The target was bacterial ribose 5-phosphate isomerase B.

Target sequence: MRTVLLASDHAGFEMKKTLLAHLESRGFDVVDHGTHSTESCDYPVLAHKLCEAVKHTGCTGILICGTGIGVSITANRHAEIRAALCFTELHARLARRHNNANVLCLGARMTGTELAGAIVDAFLETRFEGGRHQRRLDMIQQRT

Starting nanobody, numbered sequentially rather than by an antibody scheme: EVQLVESGGGLVQAGGSLRLSCVASGIDFSFNYAAWYRQPPGNERDWVATILRGRLTYADSVKGRFTVSRDNAKNTLYLQMNSLEPEDTATYYCWDLVELIWGQGTLVTVSS

This is the structural model for those sequences.
């Protein structure tokens, strides 16, 4: 049973609940790091928490906010995280194949429920290709 | 609200055994998603073992010697450490994935 880590701010709360059910129906074990209501909250707090959990477990993470942009920016502050903001299944497949993305970011106000499920499925089922792509990932980590 | 408290550390001779405990404060807490880490003197924290909803995994350096278990009725996670070696000397921490919290650590010293 594969474990997936899930978090959102208040704008992503309803999509997170839908995706939690979607993931469980596909046999995934899901850990929900919040938020747990529609009460306003700060997306960077949730994004940082999820990224620490990904670092320590190696599990795939999913972050949702209104546009997905803020959680993507926040997540990519972590050296261990390769967060990909995806609007299509092709984004999700290529982020996995080429960039070994370990965190998927979604915008709840920008993505319909059925498309969000399809993006999540594509992200979770697609493998990293390695090879020349690994060399380029190593260069991302080699900052001055 | 939730706190983790490790105990059971101490001084032990090489070849000996210790059982570490991690007790969680809070009603209805359970260790479904947890890990043990250790921090050798002067080094970074190293992963020791993980439980993810019943699936146990271990670092190669401890496999076969260390065993994780839990007692849900007591909100306690255990690390049984057998055949201890001086290289196992470290402060041992439990960590919970759901609450993203660490315990305070318990020191294990293994003498030659």
């Amino acid at each position: 049973m594969r474990t997936v880590l899930l978090a959102s701010d208040h704008a992503g709360f309803e999509m997170k609940k839908t995706l939690l059910a979607h993931l469980e129906s596909r046999g995934f074990d899901v850990v929900d790091h919040g938020t747990h209501s529609t009460e306003s909250c700060d997306y960077p707090v949730l994004a940082h928490k999820l990224c620490e959990a990904v670092k320590h477990t190696g599990c795939t993470g999913i972050l949702i906010c209104g546009t997905g942009i803020g959680v993507s920016i926040t997540a990519n502050r972590h050296a261990e995280i390769r967060a990909a903001l995806c609007f299509t299944e092709l984004h999700a497949r290529l982020a996995r194949r080429h960039n070994n993305a370990n965190v998927l970011c979604l915008g709840a106000r920008m993505t319909g429920t059925e498309l969000a499920g399809a993006i999540v499925d594509a992200f979770l089922e697609t493998r990293f290709e390695g090879g020349r792509h690994q060399r380029r990932l190593d260069m991302i980590q080699q900052r001055t | 609200e939730v706190q983790l408290v490790e105990s059971g550390g101490g001084l032990v001779q090489a070849g000996g055994s210790l059982r570490l405990s991690c007790v969680a404060s809070g009603i209805d807490f359970s260790f479904n998603y947890a890990a043990w880490y250790r921090q050798p003197p002067g080094n970074e924290r190293d992963w020791v073992a993980t439980i993810l909803r019943g699936r146990l995994t271990y670092a190669d350096s401890v496999k076969g010697r260390f065993t994780v278990s839990r007692d849900n009725a007591k909100n306690t996670l255990y690390l049984q450490m057998n055949s201890l070696e001086p290289e196992d000397t470290a402060t041992y921490y439990c960590w919970d994935l759901v609450e993203l919290i660490w315990g305070q650590g318990t020191l294990v010293t293994v003498s030659s």

All structures and effects on binding were a prediction model's presumably reasonable guesses, not measurements.

## Design 1: Arg55Thr and Trp95Ser

The first design combined Arg55Thr in the binder's CDR2 loop with Trp95Ser in CDR3. Arg55 had grazed the target's Met1, while Trp95 had rested against Ala53, His56 and Thr57 on a target helix. The pair was predicted to bind far worse than the start and was dropped. No reliable binding geometry emerged. Serine probably could not cover the helix as the broad indole ring had, although neither replacement was tested alone.

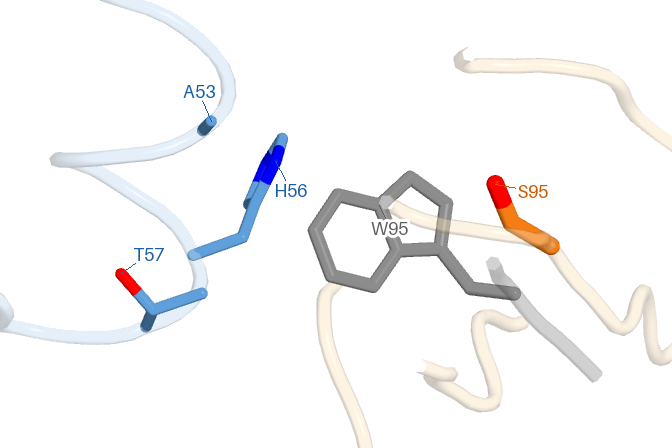
Trp95Ser is shown with the old side chain in gray, the new in orange, and target residues Ala53, His56 and Thr57 in blue. Only one of the repeated predictions is pictured each time, with dashes for its possible hydrogen bonds; only those that persist from model to model count as bonds in the text.

## Design 2: Phe29Ser and Glu99Arg

Phe29Ser in CDR1 and Glu99Arg in CDR3 replaced residues with no persistent target contact. Predicted binding was worse, so the starting sequence stayed. The new residues also formed no lasting contacts, leaving the decline unexplained.

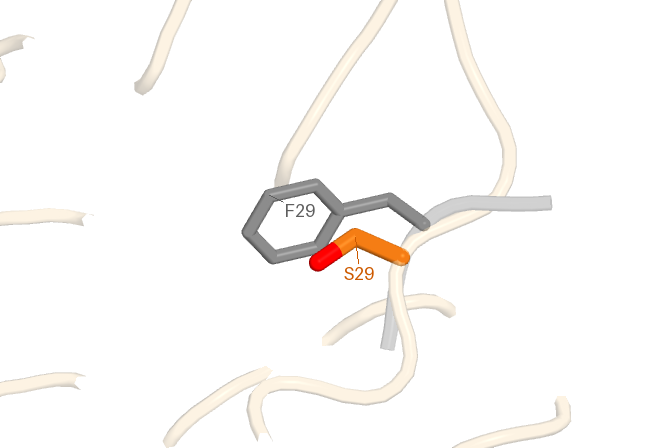
Phe29Ser is shown, with no target residue near enough to draw.

## Design 3: Val98Tyr

Val98Tyr enlarged a CDR3 residue that had lightly brushed the target's Val31 and His33. This design was predicted to bind far worse than the start. It could not be placed with confidence, perhaps because the ring found too little room or distorted the loop.

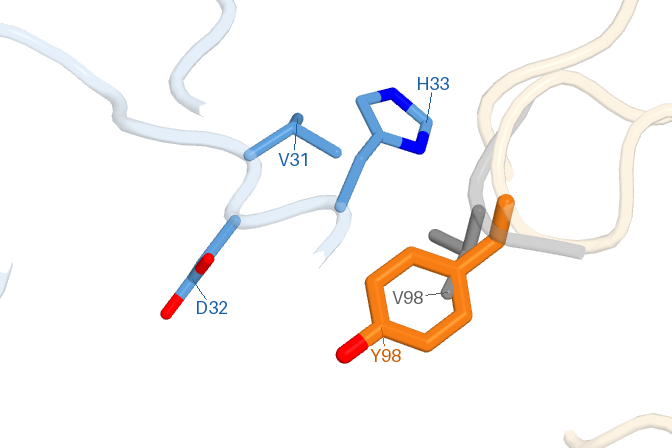
Val98Tyr appears beside target residues Val31, Asp32 and His33.

## Design 4: Tyr33Phe and Arg53Asn

Tyr33Phe and Arg53Asn altered the partners of Asp29 on a target strand. Tyr33 in CDR1 had hydrogen-bonded to it and lain against it and the target's Val31, while Arg53 in CDR2 had supplied a salt bridge. Binding was predicted to be worse than at the start. Phe33 kept the packing and reached the target's Thr3, and Asn53 hydrogen-bonded to Asp29. That neutral bond probably did not make up for the lost hydroxyl and positive charge.

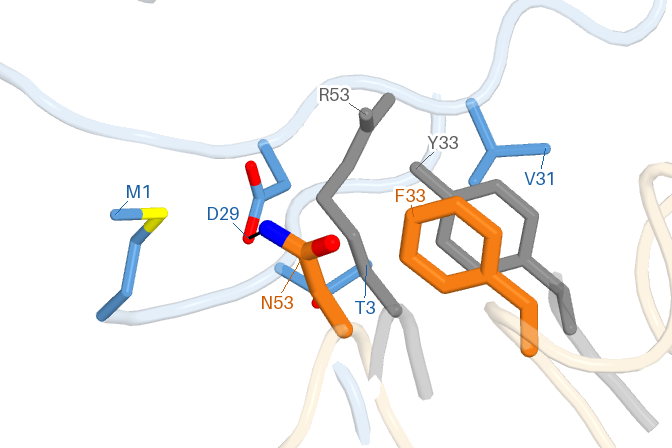
Tyr33Phe and Arg53Asn appear with target residues Met1, Thr3, Asp29 and Val31.

## Design 5: Phe31Val and Gly54Asp

Phe31Val in CDR1 came with Gly54Asp in CDR2, both at positions lacking stable target contacts. Predicted to bind better, this became the best design so far, and both replacements were carried forward. Neither new residue engaged the target consistently, so the contacts did not explain the gain.

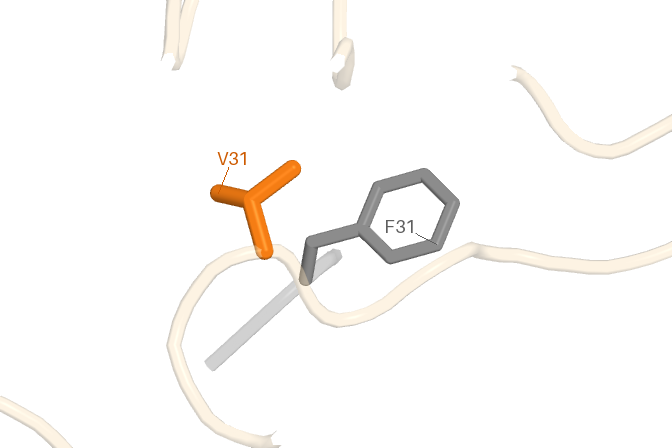
Phe31Val is shown, with no target residue within drawing range.

## Design 6: Tyr33Phe and Arg53Lys

Tyr33Phe and Arg53Lys changed the residues that held the target's Asp29 by hydrogen bond and salt bridge. The result was predicted to bind worse than design 5. Lys53 preserved the salt bridge, and Phe33 met the target's Thr3, Asp29 and Val31 without a hydrogen bond. Elsewhere, the binder's Leu52 settled against the target's Thr3 and Cys59, while its Leu100 left the target's Ala53. With the charge retained, the missing hydroxyl was a plausible cause, though lysine's different shape could also have mattered.

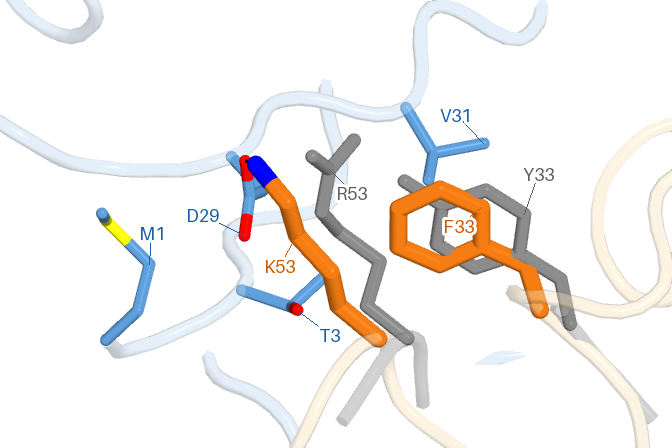
Tyr33Phe and Arg53Lys are drawn with target residues Met1, Thr3, Asp29 and Val31.

## Design 7: Tyr33Leu and Leu52Gly

Tyr33Leu replaced the ring lying over the target's Asp29 and Val31, and Leu52Gly removed a CDR2 side chain that had skimmed its Thr3, Thr57 and Cys59. Predicted binding was far worse than for design 5. No dependable complex was found, possibly because hydrogen bonding and nonpolar cover were reduced together.

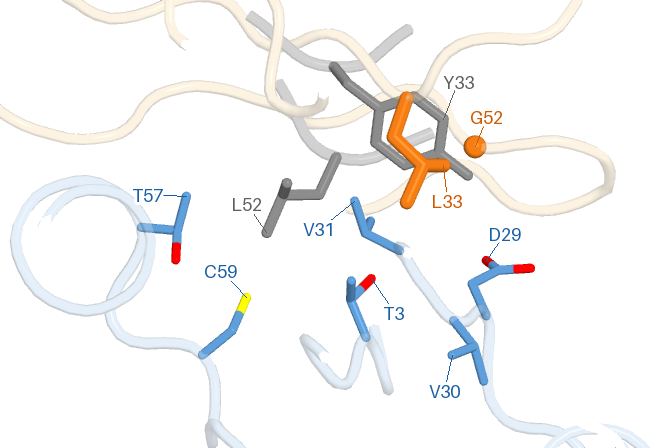
Tyr33Leu and Leu52Gly appear with target residues Thr3, Asp29, Val31, Thr57 and Cys59.

## Design 8: Arg53Asn and Leu100Ile

Arg53Asn neutralized the partner of the target's Asp29, while Leu100Ile reshaped a CDR3 residue touching the target's His33, Lys49 and Ala53. Together they were predicted to bind worse than design 5. Asn53 again offered a hydrogen bond in place of the salt bridge, and Ile100 traded the target's His33 for Glu52. The lost charge pairing was a likely cost, but was not isolated.

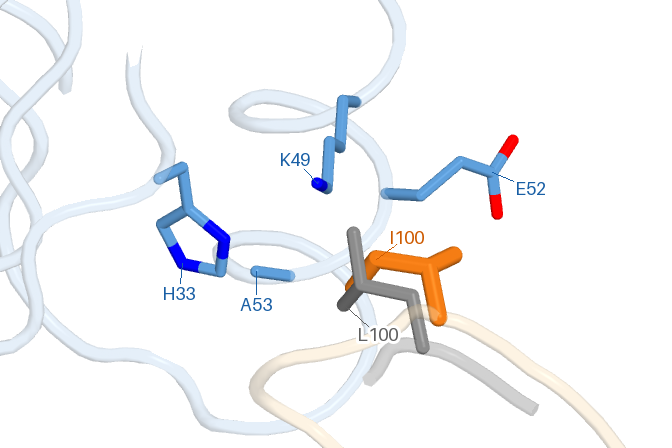
Leu100Ile is shown among target residues His33, Lys49, Glu52 and Ala53.

## Design 9: Tyr33Met

Tyr33Met alone changed the residue spanning the target's Asp29 and Val31. Against design 5, it was predicted to bind far worse. The binder's placement became uncertain, suggesting that a flexible thioether could not substitute for a flat ring bearing a hydrogen-bond donor.

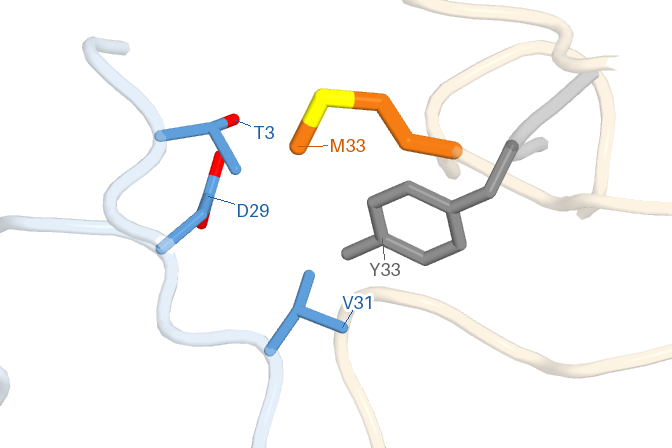
Tyr33Met appears beside target residues Thr3, Asp29 and Val31.

## Design 10: Leu52Gln and Leu97Ser

Leu52Gln and Leu97Ser made two positions polar. Leu52 had made only glancing contact, whereas Leu97 in CDR3 had nestled against the target's Leu5, Ala53 and Thr57. Far worse binding was predicted, and design 5 remained the best design so far. No convincing arrangement emerged, perhaps because small, polar serine suited that largely nonpolar patch poorly. Gln52 may also have contributed.

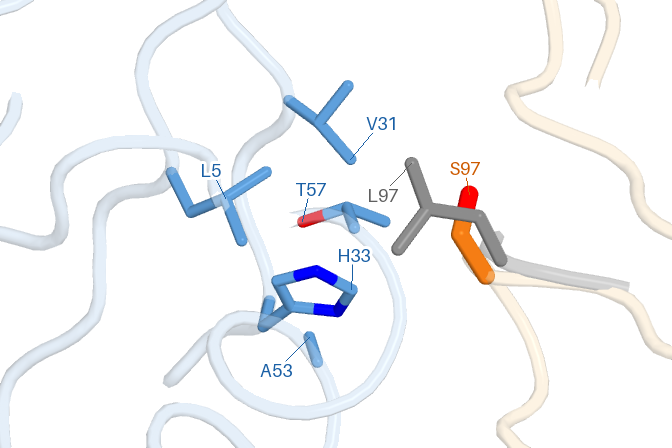
Leu97Ser, overlaid on the earlier design's pose, is shown with target residues Leu5, Val31, His33, Ala53 and Thr57.

## Design 11: Leu52Ile and Arg53Glu

Leu52Ile moved a branch in a side chain at the fringe of contact, and Arg53Glu reversed the charge paired with the target's Asp29. This combination was predicted to bind far worse than design 5. It yielded no trustworthy geometry. Repulsion between carboxylates seemed the likeliest reason, although a cost from isoleucine was not excluded.

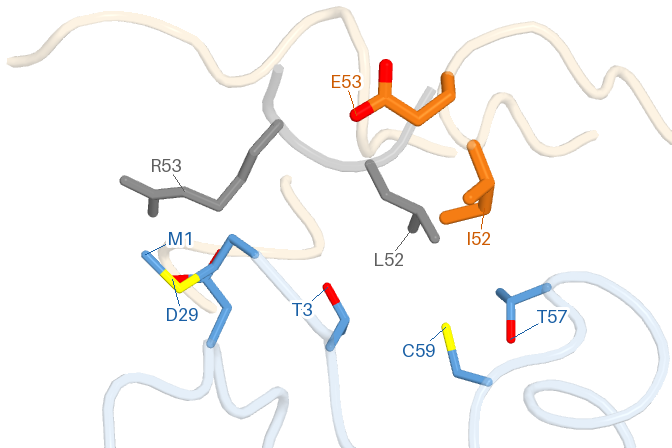
Leu52Ile and Arg53Glu appear with target residues Met1, Thr3, Asp29, Thr57 and Cys59.

## Design 12: Leu100Val

Leu100Val shortened the side chain lying against the target's His33, Lys49 and Ala53. It was predicted to bind better than design 5 and was kept. Val100 retained only the Lys49 contact, but the binder's Leu97 gained a backbone hydrogen bond to the target's His33. The smaller residue may have let CDR3 settle more closely, which isoleucine, as bulky as leucine, might not have allowed.

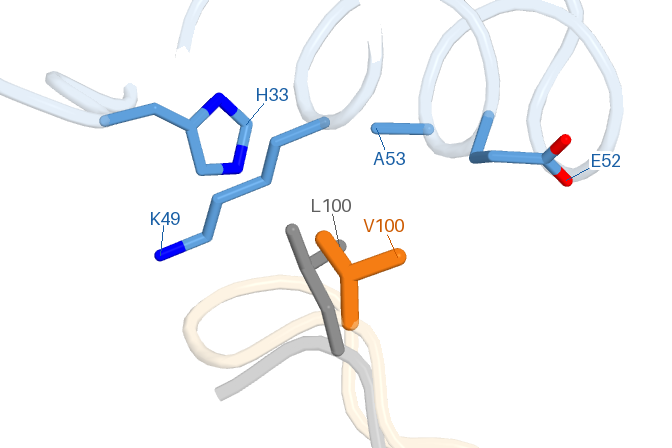
Leu100Val is drawn with target residues His33, Lys49, Glu52 and Ala53.

## Design 13: Ser30Asn and Leu97Val

Ser30Asn in CDR1 accompanied Leu97Val. Ser30 had no regular target partner, while Leu97, besides its backbone bond, had touched the target's Leu5, Val31, Ala53 and Thr57. Predicted binding was better than for design 12, making this the best design so far.

Asn30 remained unengaged, and Val97 touched only the target's Thr57, against which the binder's Leu52 now also rested. The backbone bond to the target's His33 passed to Val98, and the binder's framework Tyr37 lost its hydrogen bond to the backbone of the target's His56. A compact but still nonpolar residue may have reseated the loop, though the gain belonged to the pair.

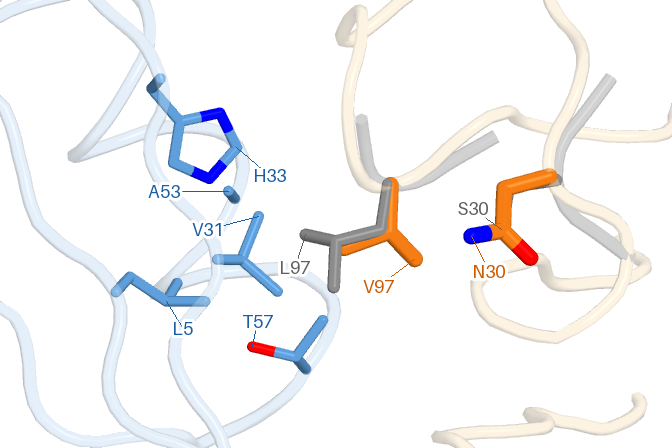
Leu97Val and Ser30Asn appear with target residues Leu5, Val31, His33, Ala53 and Thr57.

## Design 14: Val98Leu

Val98Leu lengthened the residue now making the backbone bond to the target's His33. The design was predicted to bind worse than design 13 and was set aside. Leu98 leaned on the target's Val31, the backbone bond shifted to the binder's Val97, and Tyr37 recovered its lost bond. As with tyrosine here, extra bulk probably disturbed the loop's fit.

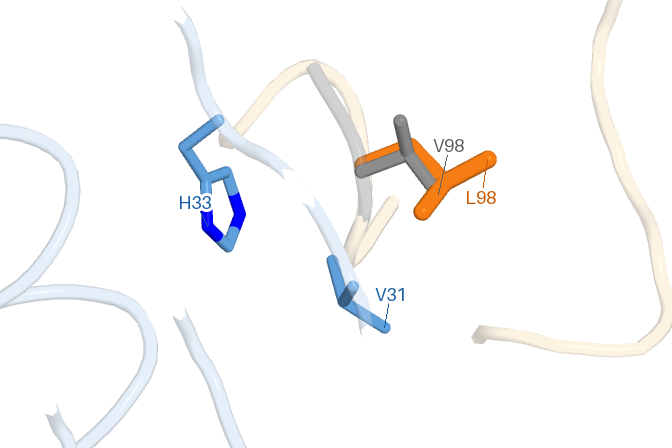
Val98Leu is shown beside target residues Val31 and His33.

## Design 15: Asp28Gly

Asp28Gly removed a CDR1 side chain with no sustained target contact. Predicted binding was essentially unchanged, and design 13 was retained. Gly28 likewise found no partner, suggesting that this position mattered little to recognition.

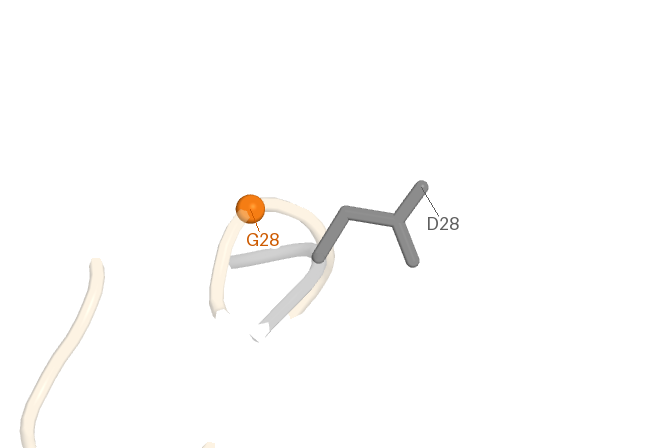
Asp28Gly is shown, with no target residue close enough to include.

## Design 16: Leu52Asn and Trp95Lys

Leu52Asn and Trp95Lys replaced residues facing the target helix, where Leu52 had met Thr57 and Trp95 had covered Ala53 and His56. Relative to design 13, predicted binding was far worse. No clear binding mode remained, plausibly because an amide and a charged chain could not reproduce the hydrophobic packing.

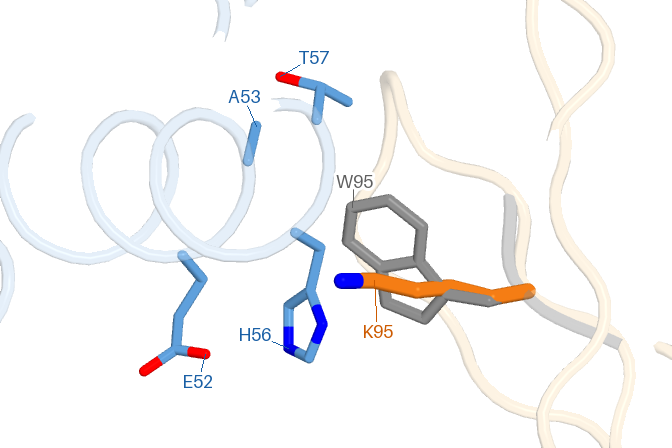
Trp95Lys, superimposed on the earlier design's pose, appears with target residues Glu52, Ala53, His56 and Thr57.

## Design 17: Tyr33Ala and Leu52Gly

Tyr33Ala trimmed the side chain contacting the target's Asp29 and Val31, and Leu52Gly removed the one against its Thr57. The pair was predicted to bind far worse than design 13. The complex could not be modelled reliably, probably because so much packing surface was lost along with the hydroxyl.

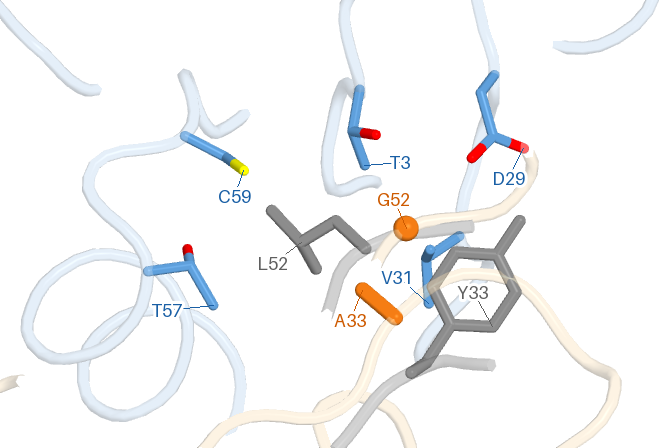
Tyr33Ala and Leu52Gly are drawn with target residues Thr3, Asp29, Val31, Thr57 and Cys59.

## What the predictions favored

Design 13 was the best overall, predicted to bind far better than the start through a confidently modelled interface. It carried Ser30Asn, Phe31Val, Gly54Asp, Leu97Val and Leu100Val.

Final sequence: EVQLVESGGGLVQAGGSLRLSCVASGIDFNVNYAAWYRQPPGNERDWVATILRDRLTYADSVKGRFTVSRDNAKNTLYLQMNSLEPEDTATYYCWDVVEVIWGQGTLVTVSS

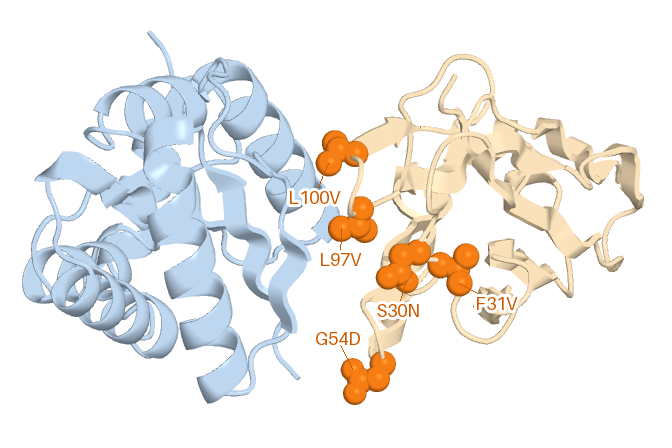
The final complex is shown with the target in pale blue, the binder in pale orange, and side chains differing from the start as orange spheres.

At the target's Asp29, the predictions favored a hydroxyl-bearing ring and a positive charge, supplied by the binder's Tyr33 and Arg53. Along the target helix they favored aromatic and nonpolar cover: the binder's Trp95 over Ala53 and His56, and its Leu52 and Val97 against Thr57. Framework residues Tyr37 and Trp102 also met the target's His56, but were never varied.

In CDR3, compact nonpolar residues fared best, with Val98 making a backbone bond to the target's His33 and Val100 lying against the target's Lys49 and Glu52. More side-chain contact did not always mean better predicted binding. The clearest things to avoid in the binder were losing Tyr33 and enlarging Val98. Paired replacements also argued against a neutral or acidic residue at 53, polar residues at 52, 95 or 97, and glycine at 52.